# Building an antibody against the protein component of ribonuclease P

A lone tryptophan on a helix is the most distinctive feature of this site. It is a broad aromatic surface with acidic residues on one side and a histidine and a lysine on the other. The target is the ribonuclease P protein component from Candidatus Uhrbacteria, possibly one domain of it; in bacteria this protein assists the RNA that trims precursor tRNAs. The binder is an antibody Fv, a paired heavy-chain and light-chain variable domain.

Target: MLTRPHRLTATKDIEKVWKRGHYFSTPVFGLKILRTGAPVSRFAVVAGLQVHKRAVKRNLAKRRIREALRKHIMSIAPGFDSVITARAPIVGKSYAEIEETLVWALHKVGLLI

Starting design: VH: QVQLVQSGAEVKKPGESVKVSCKASGYTEFSHNIHWVRQAPGQGLEWMGWINVNFEKPQYNEKFKGRVTITADKSTSTAYMELSSLRSEDTAVYYCARDWFWDEYWGQGTTVTVSS VL: DIQMTQSPSSLSASVGDRVTITCKASQNTYKFLAWYQQKPGKAPKLLISSAYGLESGVPSRFSGSGSGTDFTLTISSLQPEDFATYFCQQDRKFTRTFGQGTKVEIK

In silico complex, binder last:
Amino acid sequence: MLTRPHRLTATKDIEKVWKRGHYFSTPVFGLKILRTGAPVSRFAVVAGLQVHKRAVKRNLAKRRIREALRKHIMSIAPGFDSVITARAPIVGKSYAEIEETLVWALHKVGLLI
Amino acid sequence: QVQLVQSGAEVKKPGESVKVSCKASGYTEFSHNIHWVRQAPGQGLEWMGWINVNFEKPQYNEKFKGRVTITADKSTSTAYMELSSLRSEDTAVYYCARDWFWDEYWGQGTTVTVSS
Amino acid sequence: DIQMTQSPSSLSASVGDRVTITCKASQNTYKFLAWYQQKPGKAPKLLISSAYGLESGVPSRFSGSGSGTDFTLTISSLQPEDFATYFCQQDRKFTRTFGQGTKVEIK
């Protein structure tokens, strides 16, 4: 579970990320990133019906992405708001592959310390 | 458009050091990583390490541990690679390369010749 | 370290030929594999990232496939500008390891 300072929750802030953020996709999720300059980085994780029709599967995908973020949060650069959108292929992947894909993506976009 | 411009060719003697610079031109709102890759004549590509320019934190290929120092100056968006205790087998073209999301940009290469 | 082994080391081909280059990793790389083209005297050029992702401006005759440890670069119909050396590269865990290269020469 992400700690409260790292949760992106306000609808207005999420909409800014969607409208103005820079997009980076992987096979298992997309990452939309907006520089804010704030002292901490915040994340929202979403999984729509396109991921899976069953809520249990969607919730599992979200929990795994959040756990990977929590595990690596001290290695993530401050000053960004991000929305991570799960994609359908995530349902068949192990936690290890999801975690490594997240860390790889963060490195590629320059957010990994 | 981001460009990477490297310092000019170097001729060195065994036991000396060389420091190659790599300046990223063009403003970006994101931090970026600079990788260093070398290629000896007629040989393949060899990764030396990387640095995040804004956080100035390097990681090295173990092969070069103790001989390579990768640094950065975030105020000038410049990365540096210094290789010490040069040997003739360090003769190569040294490249810097920058990750930018899906894109990757390469410097023009810096020829380092180590000869007695 | 994850070692990358390319096959073949070199090949001779004619314009119009279908060319296939393989790359095998010593450990699972998931999809964190790239393909590069290099011409003499030039820096390498990224062709494919994430095993399948064709870079902007790269002709559709180039394609990549595979995951895990076994990957393939295919040129469906070789053109004169495709004679070059090709490298695979993994970047799992922020280290980069290149294959030894495959030189594609005019027959």

Residues are numbered sequentially along each chain. Structures and outcomes alike are computed, not measured: the effect of each sequence change is inferred from how a structure prediction model rates the interface.

The tryptophan is the target's Trp104. Its helix also presents Glu97, Glu100, His107 and Lys108, and beside it lie strands carrying His22, Phe24, Ile33 and Phe80. In the starting model the light chain covers much of the helix, while the heavy chain reaches the strands and the C-terminal loop. Each mutant below is compared with the best design so far.

## Heavy-chain Lys57Gln

If Lys57Gln is engineered into this binder, the target is predicted to find it an unchanged partner, and the best design so far stays as it is. Lys57, in the second heavy-chain loop, packs against the target's Ile113. Gln57 hardly meets it, and light-chain Lys31 loses its packing on Pro27. The likely inference is that these edge contacts carry little weight.

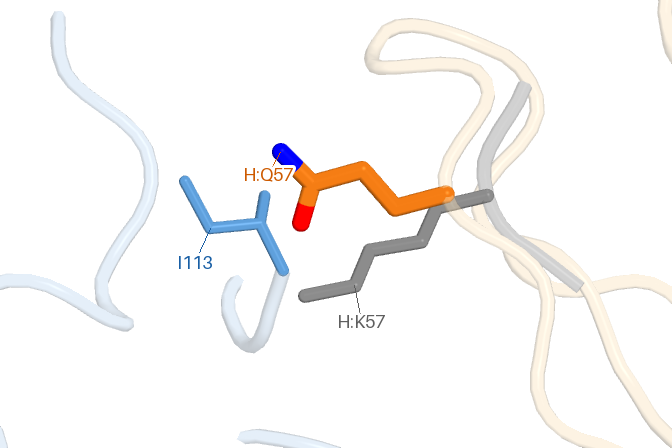
Heavy-chain Lys57Gln near the target's Ile113, with the old side chain gray, the new one orange and the target blue. The close-ups each come from a single predicted structure, whose polar contacts are dashed; only those that persist from model to model count as bonds in the text.

## Heavy-chain Asn33Pro

Seemingly, the Asn33Pro variant's predicted affinity is far lower than that of the best design so far, which is kept. Asn33, in the first heavy-chain loop, uses its side chain to hydrogen-bond to the backbone of the target's His107. The mutant gives no reliable model of the contacts that replace this. Proline's side chain cannot form such a bond, which probably contributes to the loss.

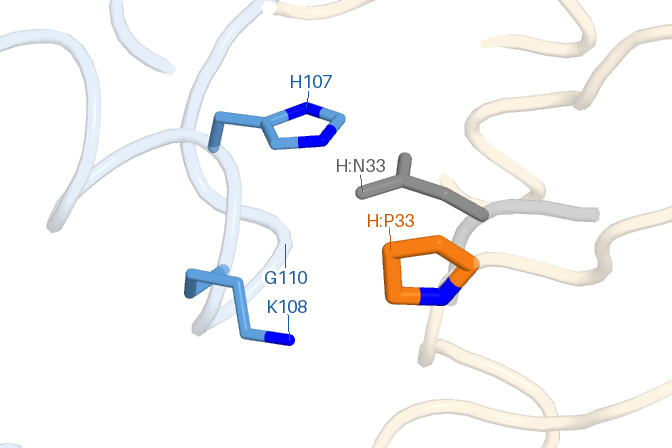
Heavy-chain Asn33Pro with the target's His107, Lys108 and Gly110.

## Light-chain Asp91Lys

Status of Asp91Lys: predicted affinity greatly diminished versus the best design so far, which stays in place. Asp91, in the third light-chain loop, hydrogen-bonds to the target's Trp104 and forms a salt bridge with Lys108. The mutant's contacts cannot be modelled reliably, but the replacement puts a positive charge where a lysine already waits, so repulsion is a reasonable inference.

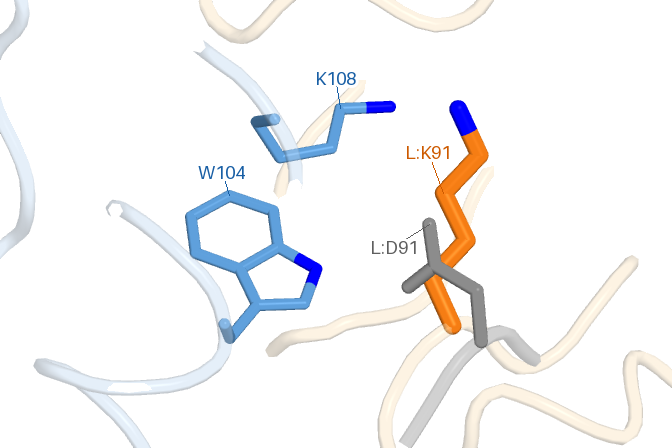
Light-chain Asp91Lys, laid onto the earlier design's pose, with the target's Trp104 and Lys108.

## Heavy-chain Phe101Gln / light-chain Tyr30Lys

Per the predictions, Phe101Gln/Tyr30Lys appears to compromise binding severely, and neither replacement is carried forward. Heavy-chain Phe101, in the third loop, packs among the target's His22, Tyr23, Phe24, Ile33 and Val109. Light-chain Tyr30, in the first loop, packs on Glu97 and Glu100. No trustworthy arrangement emerges for either new side chain. Both replacements give up an aromatic ring, a plausible cause, but the pair does not show which one matters more.

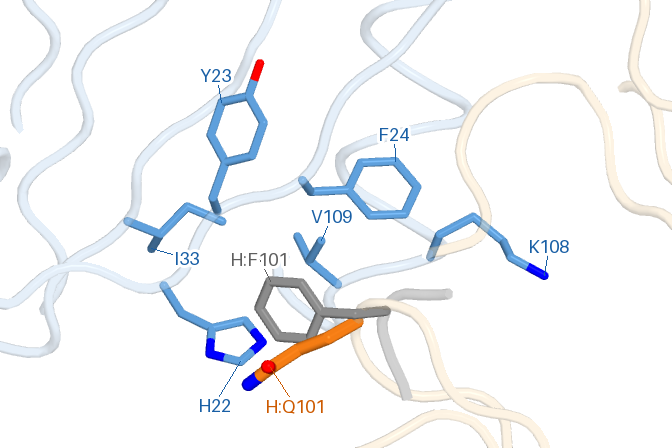
Heavy-chain Phe101Gln, laid onto the earlier design's pose, with the target's His22, Tyr23, Phe24, Ile33, Lys108 and Val109.

## Light-chain Arg92Tyr

If Arg92Tyr is engineered into this binder, the target is predicted to find it a much looser partner, so the best design so far is unchanged. Arg92, in the third light-chain loop, forms a salt bridge with the target's Glu100. The mutant's own contacts are not confidently modelled. Tyrosine carries no positive charge to pair with the glutamate, which likely accounts for at least part of the drop.

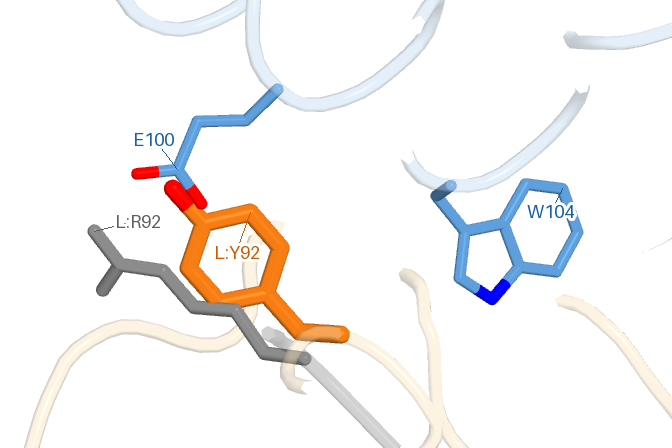
Light-chain Arg92Tyr, laid onto the earlier design's pose, with the target's Glu100 and Trp104.

## Light-chain Tyr30Asp

Seemingly, the Tyr30Asp variant's predicted affinity is lower than that of the best design so far, and Tyr30 is retained. Here position 30 changes alone. The tyrosine packs on the target's Glu97 and Glu100, and the model cannot settle how Asp30 sits. A small, negatively charged side chain offers little packing surface beside two glutamates, and is probably repelled by them.

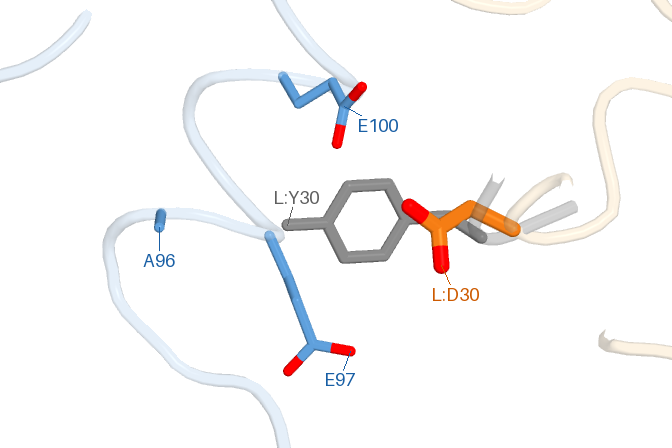
Light-chain Tyr30Asp with the target's Ala96, Glu97 and Glu100.

## Light-chain Lys93Arg

Status of Lys93Arg: predicted affinity improved over the best design so far, so Arg93 is carried forward. Lys93, in the third light-chain loop, makes only slight contact with the target's Glu100. Arg93 packs on Glu100 and forms salt bridges with both Glu99 and Glu100. The positive charge is the same, so arginine's larger charged group may be what helps. Elsewhere, heavy-chain Asn33, Asn52 and Phe55 gain packing on His107, Ile113 and Pro78, while light-chain Lys31 loses Pro27.

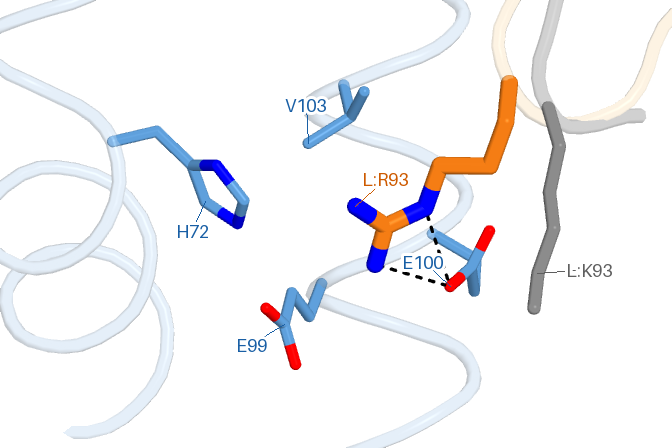
Light-chain Lys93Arg with the target's His72, Glu99, Glu100 and Val103.

## Light-chain Ala51Phe

Per the predictions, Ala51Phe appears to boost binding, and Phe51 joins Arg93 in the best design so far. Ala51, in the second light-chain loop, has no steady contact with the target. Phe51 packs on Pro27 and Trp104, probably because its large aromatic ring reaches a nonpolar surface that alanine leaves uncovered. Light-chain Asp91 and Arg92 also gain packing, on Trp104 and Glu100, although light-chain Tyr52 gives up its contact with Trp104.

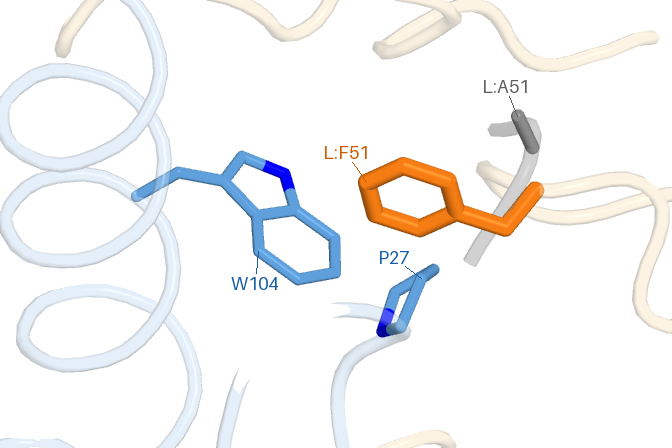
Light-chain Ala51Phe with the target's Pro27 and Trp104.

## Heavy-chain Trp102Tyr

If Trp102Tyr is engineered into this binder, the target is predicted to find it a looser partner, and Trp102 stays. In the best design so far this third-loop residue packs on the target's Phe24 and Trp104; Tyr102 only grazes Phe24. Tyrosine's smaller ring likely covers less of this aromatic surface. Heavy-chain Ser31 also loses its contacts with Gly110, and Asn52 its packing on Ile113. Light-chain Tyr52 regains Trp104, which does not make up the difference.

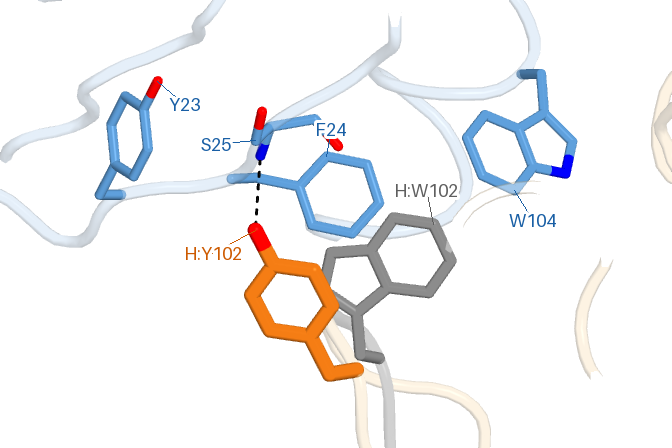
Heavy-chain Trp102Tyr with the target's Tyr23, Phe24, Ser25 and Trp104.

## Heavy-chain Ser31Asp/Asn33Thr

Seemingly, the Ser31Asp/Asn33Thr variant's predicted affinity is far lower than that of the best design so far, which is kept. Both residues lie in the first heavy-chain loop. Asp31 gives up Ser31's hydrogen bond to the backbone of Gly110 but still packs there, and gains a salt bridge with the target's Arg35. Thr33 loses Asn33's hydrogen bond to the backbone of His107 and scarcely touches that residue. Threonine lacks asparagine's amide, a likely part of the problem, though the two effects cannot be separated.

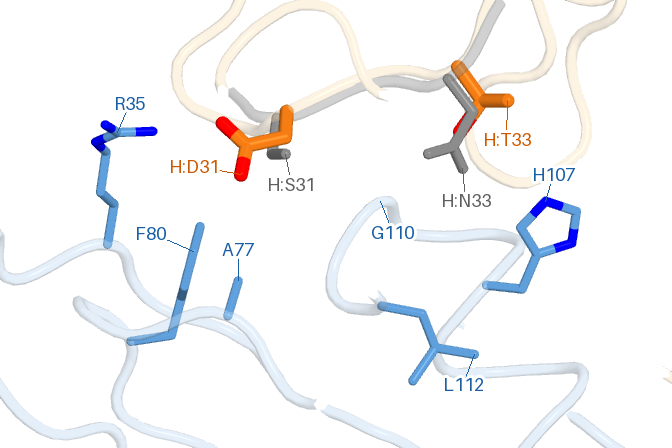
Heavy-chain Ser31Asp/Asn33Thr with the target's Arg35, Ala77, Phe80, His107, Gly110 and Leu112.

## Heavy-chain Ser31Phe / light-chain Phe32Leu

Status of Ser31Phe/Phe32Leu: predicted affinity improved over the best design so far, so both replacements are carried forward. Heavy-chain Phe31 trades Ser31's contacts with Gly110 for packing on the target's Phe80. Light-chain Leu32, in the first loop, keeps Phe32's packing on Glu100 and Trp104 but drops Thr101, and neighbouring Tyr30 gains Ala96. Aromatic packing on Phe80 is a plausible source of the gain, but the pair leaves the credit undivided.

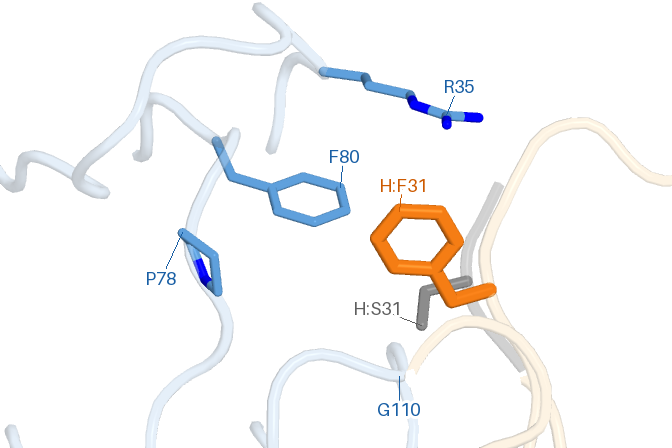
Heavy-chain Ser31Phe with the target's Arg35, Pro78, Phe80 and Gly110.

## Heavy-chain Glu29Arg

Per the predictions, Glu29Arg appears to be neutral, and the best design so far keeps Glu29. This first-loop residue has only a marginal contact with the target's Arg35, and Arg29 has no steady contact at all. With so little at stake in either form, even a reversed charge seems to make no difference.

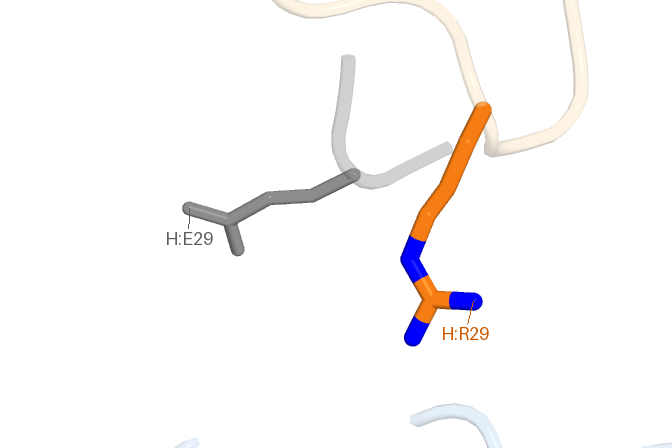
Heavy-chain Glu29Arg, with the old binder laid onto the new pose and no target residue close enough to be drawn.

## Heavy-chain His35Tyr

If His35Tyr is engineered into this binder, the target is predicted to find it an unchanged partner, and His35 remains. His35, at the end of the first heavy-chain loop, hydrogen-bonds to the target's His107. Tyr35 keeps a hydrogen bond there and adds packing. Both side chains are aromatic and polar, which may be why they are interchangeable; the contacts do not explain why the extra packing brings no gain.

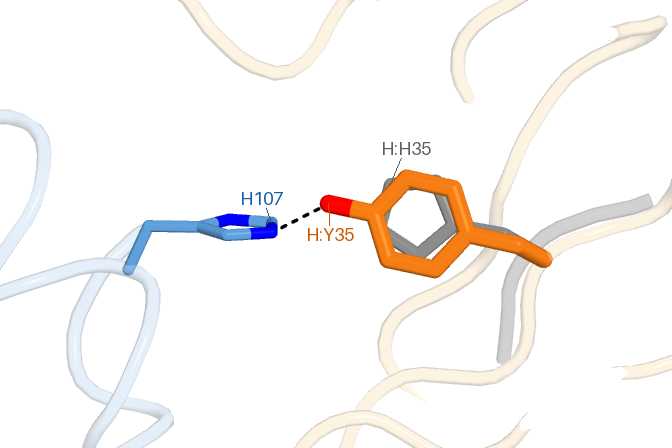
Heavy-chain His35Tyr with the target's His107.

## Heavy-chain Phe101Leu / light-chain Arg96Tyr

Seemingly, the Phe101Leu/Arg96Tyr variant's predicted affinity is lower than that of the best design so far, which is retained. Leu101 still packs on the target's Phe24 and Val109 but loses His22 and Tyr23, along with one of two hydrogen bonds linking Phe101's backbone to Lys108. Light-chain Arg96 sits near Lys108, a like charge; Tyr96 removes that clash but only brushes His107. Leucine's smaller, non-aromatic side chain may explain the lost packing, though the paired change leaves each share unknown.

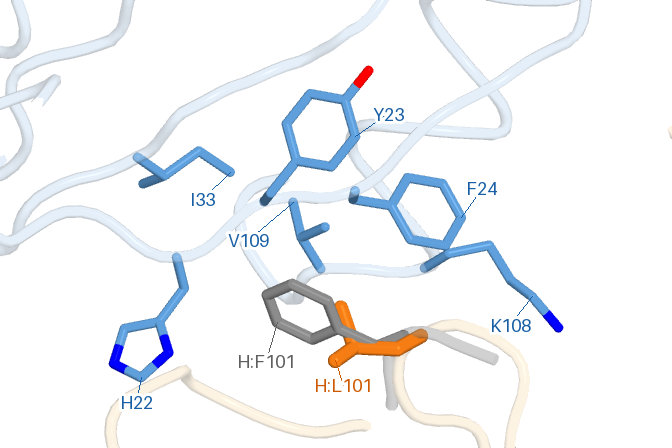
Heavy-chain Phe101Leu with the target's His22, Tyr23, Phe24, Ile33, Lys108 and Val109.

## Light-chain Leu32Tyr

Status of Leu32Tyr: predicted affinity greatly diminished versus the best design so far, so Leu32 stays. Tyr32 still packs on the target's Glu100 and Trp104, but light-chain Tyr30 loses Ala96 and Ser50 loses Trp104. Tyrosine's added polar group may suit this spot poorly, yet the contacts alone do not account for so large a fall.

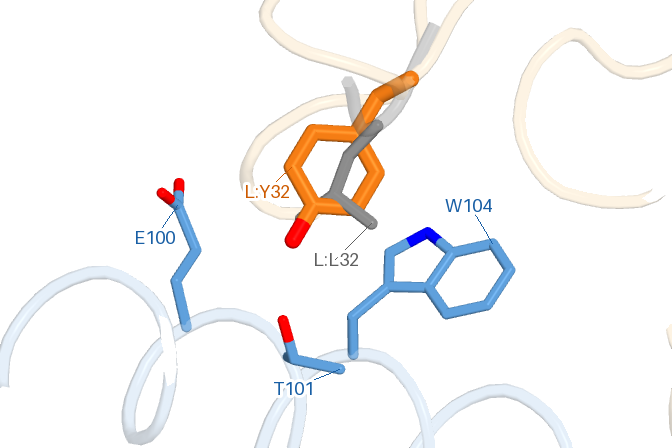
Light-chain Leu32Tyr with the target's Glu100, Thr101 and Trp104.

## The final design

The overall best design carries heavy-chain Ser31Phe and light-chain Phe32Leu, Ala51Phe and Lys93Arg. Its predicted binding is far better than that of the starting design, and its interface is confidently modelled.

Final design: VH: QVQLVQSGAEVKKPGESVKVSCKASGYTEFFHNIHWVRQAPGQGLEWMGWINVNFEKPQYNEKFKGRVTITADKSTSTAYMELSSLRSEDTAVYYCARDWFWDEYWGQGTTVTVSS VL: DIQMTQSPSSLSASVGDRVTITCKASQNTYKLLAWYQQKPGKAPKLLISSFYGLESGVPSRFSGSGSGTDFTLTISSLQPEDFATYFCQQDRRFTRTFGQGTKVEIK

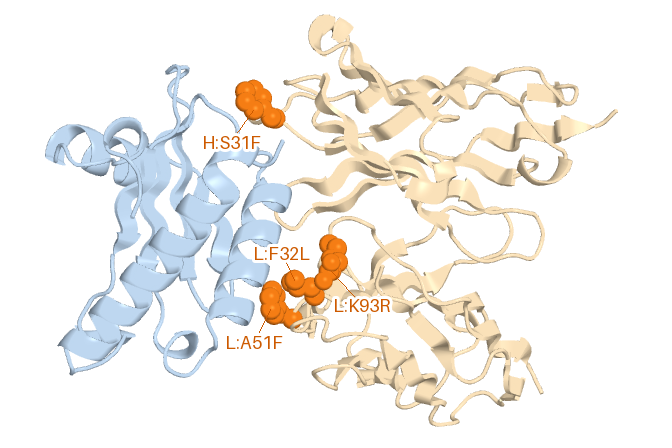
The whole final complex, with the target pale blue, the binder pale orange and the side chains that differ from the start shown as orange spheres.

## What this target wants from a binder

The predictions favor wide nonpolar and aromatic cover over the target's strands and Trp104. Heavy-chain Trp102 should stay a tryptophan, and light-chain position 51 rewards a phenylalanine. Heavy-chain Phe101 looks best left alone, although both of its replacements were tested alongside another change. Heavy-chain Phe31 with light-chain Leu32 works as a pair, while tyrosine at light-chain 32 is strongly disfavored.

Charge has to match the helix. Near Glu100, light-chain Arg92 should keep its positive charge, and arginine beats lysine at position 93, even though its salt bridges are not among the main contacts of the final model. Light-chain Tyr30 should not become an aspartate; lysine there was tried only within a failing pair. Near Lys108, light-chain Asp91 should not become a lysine.

Heavy-chain Asn33 is best kept for its hydrogen bond to the backbone of His107: proline is strongly disfavored, and threonine appears only in a pair that fares just as badly. Heavy-chain positions 29, 35 and 57 tolerate the single replacements tried, so they offer freedom but no demonstrated gain. All of this remains prediction until binding is measured.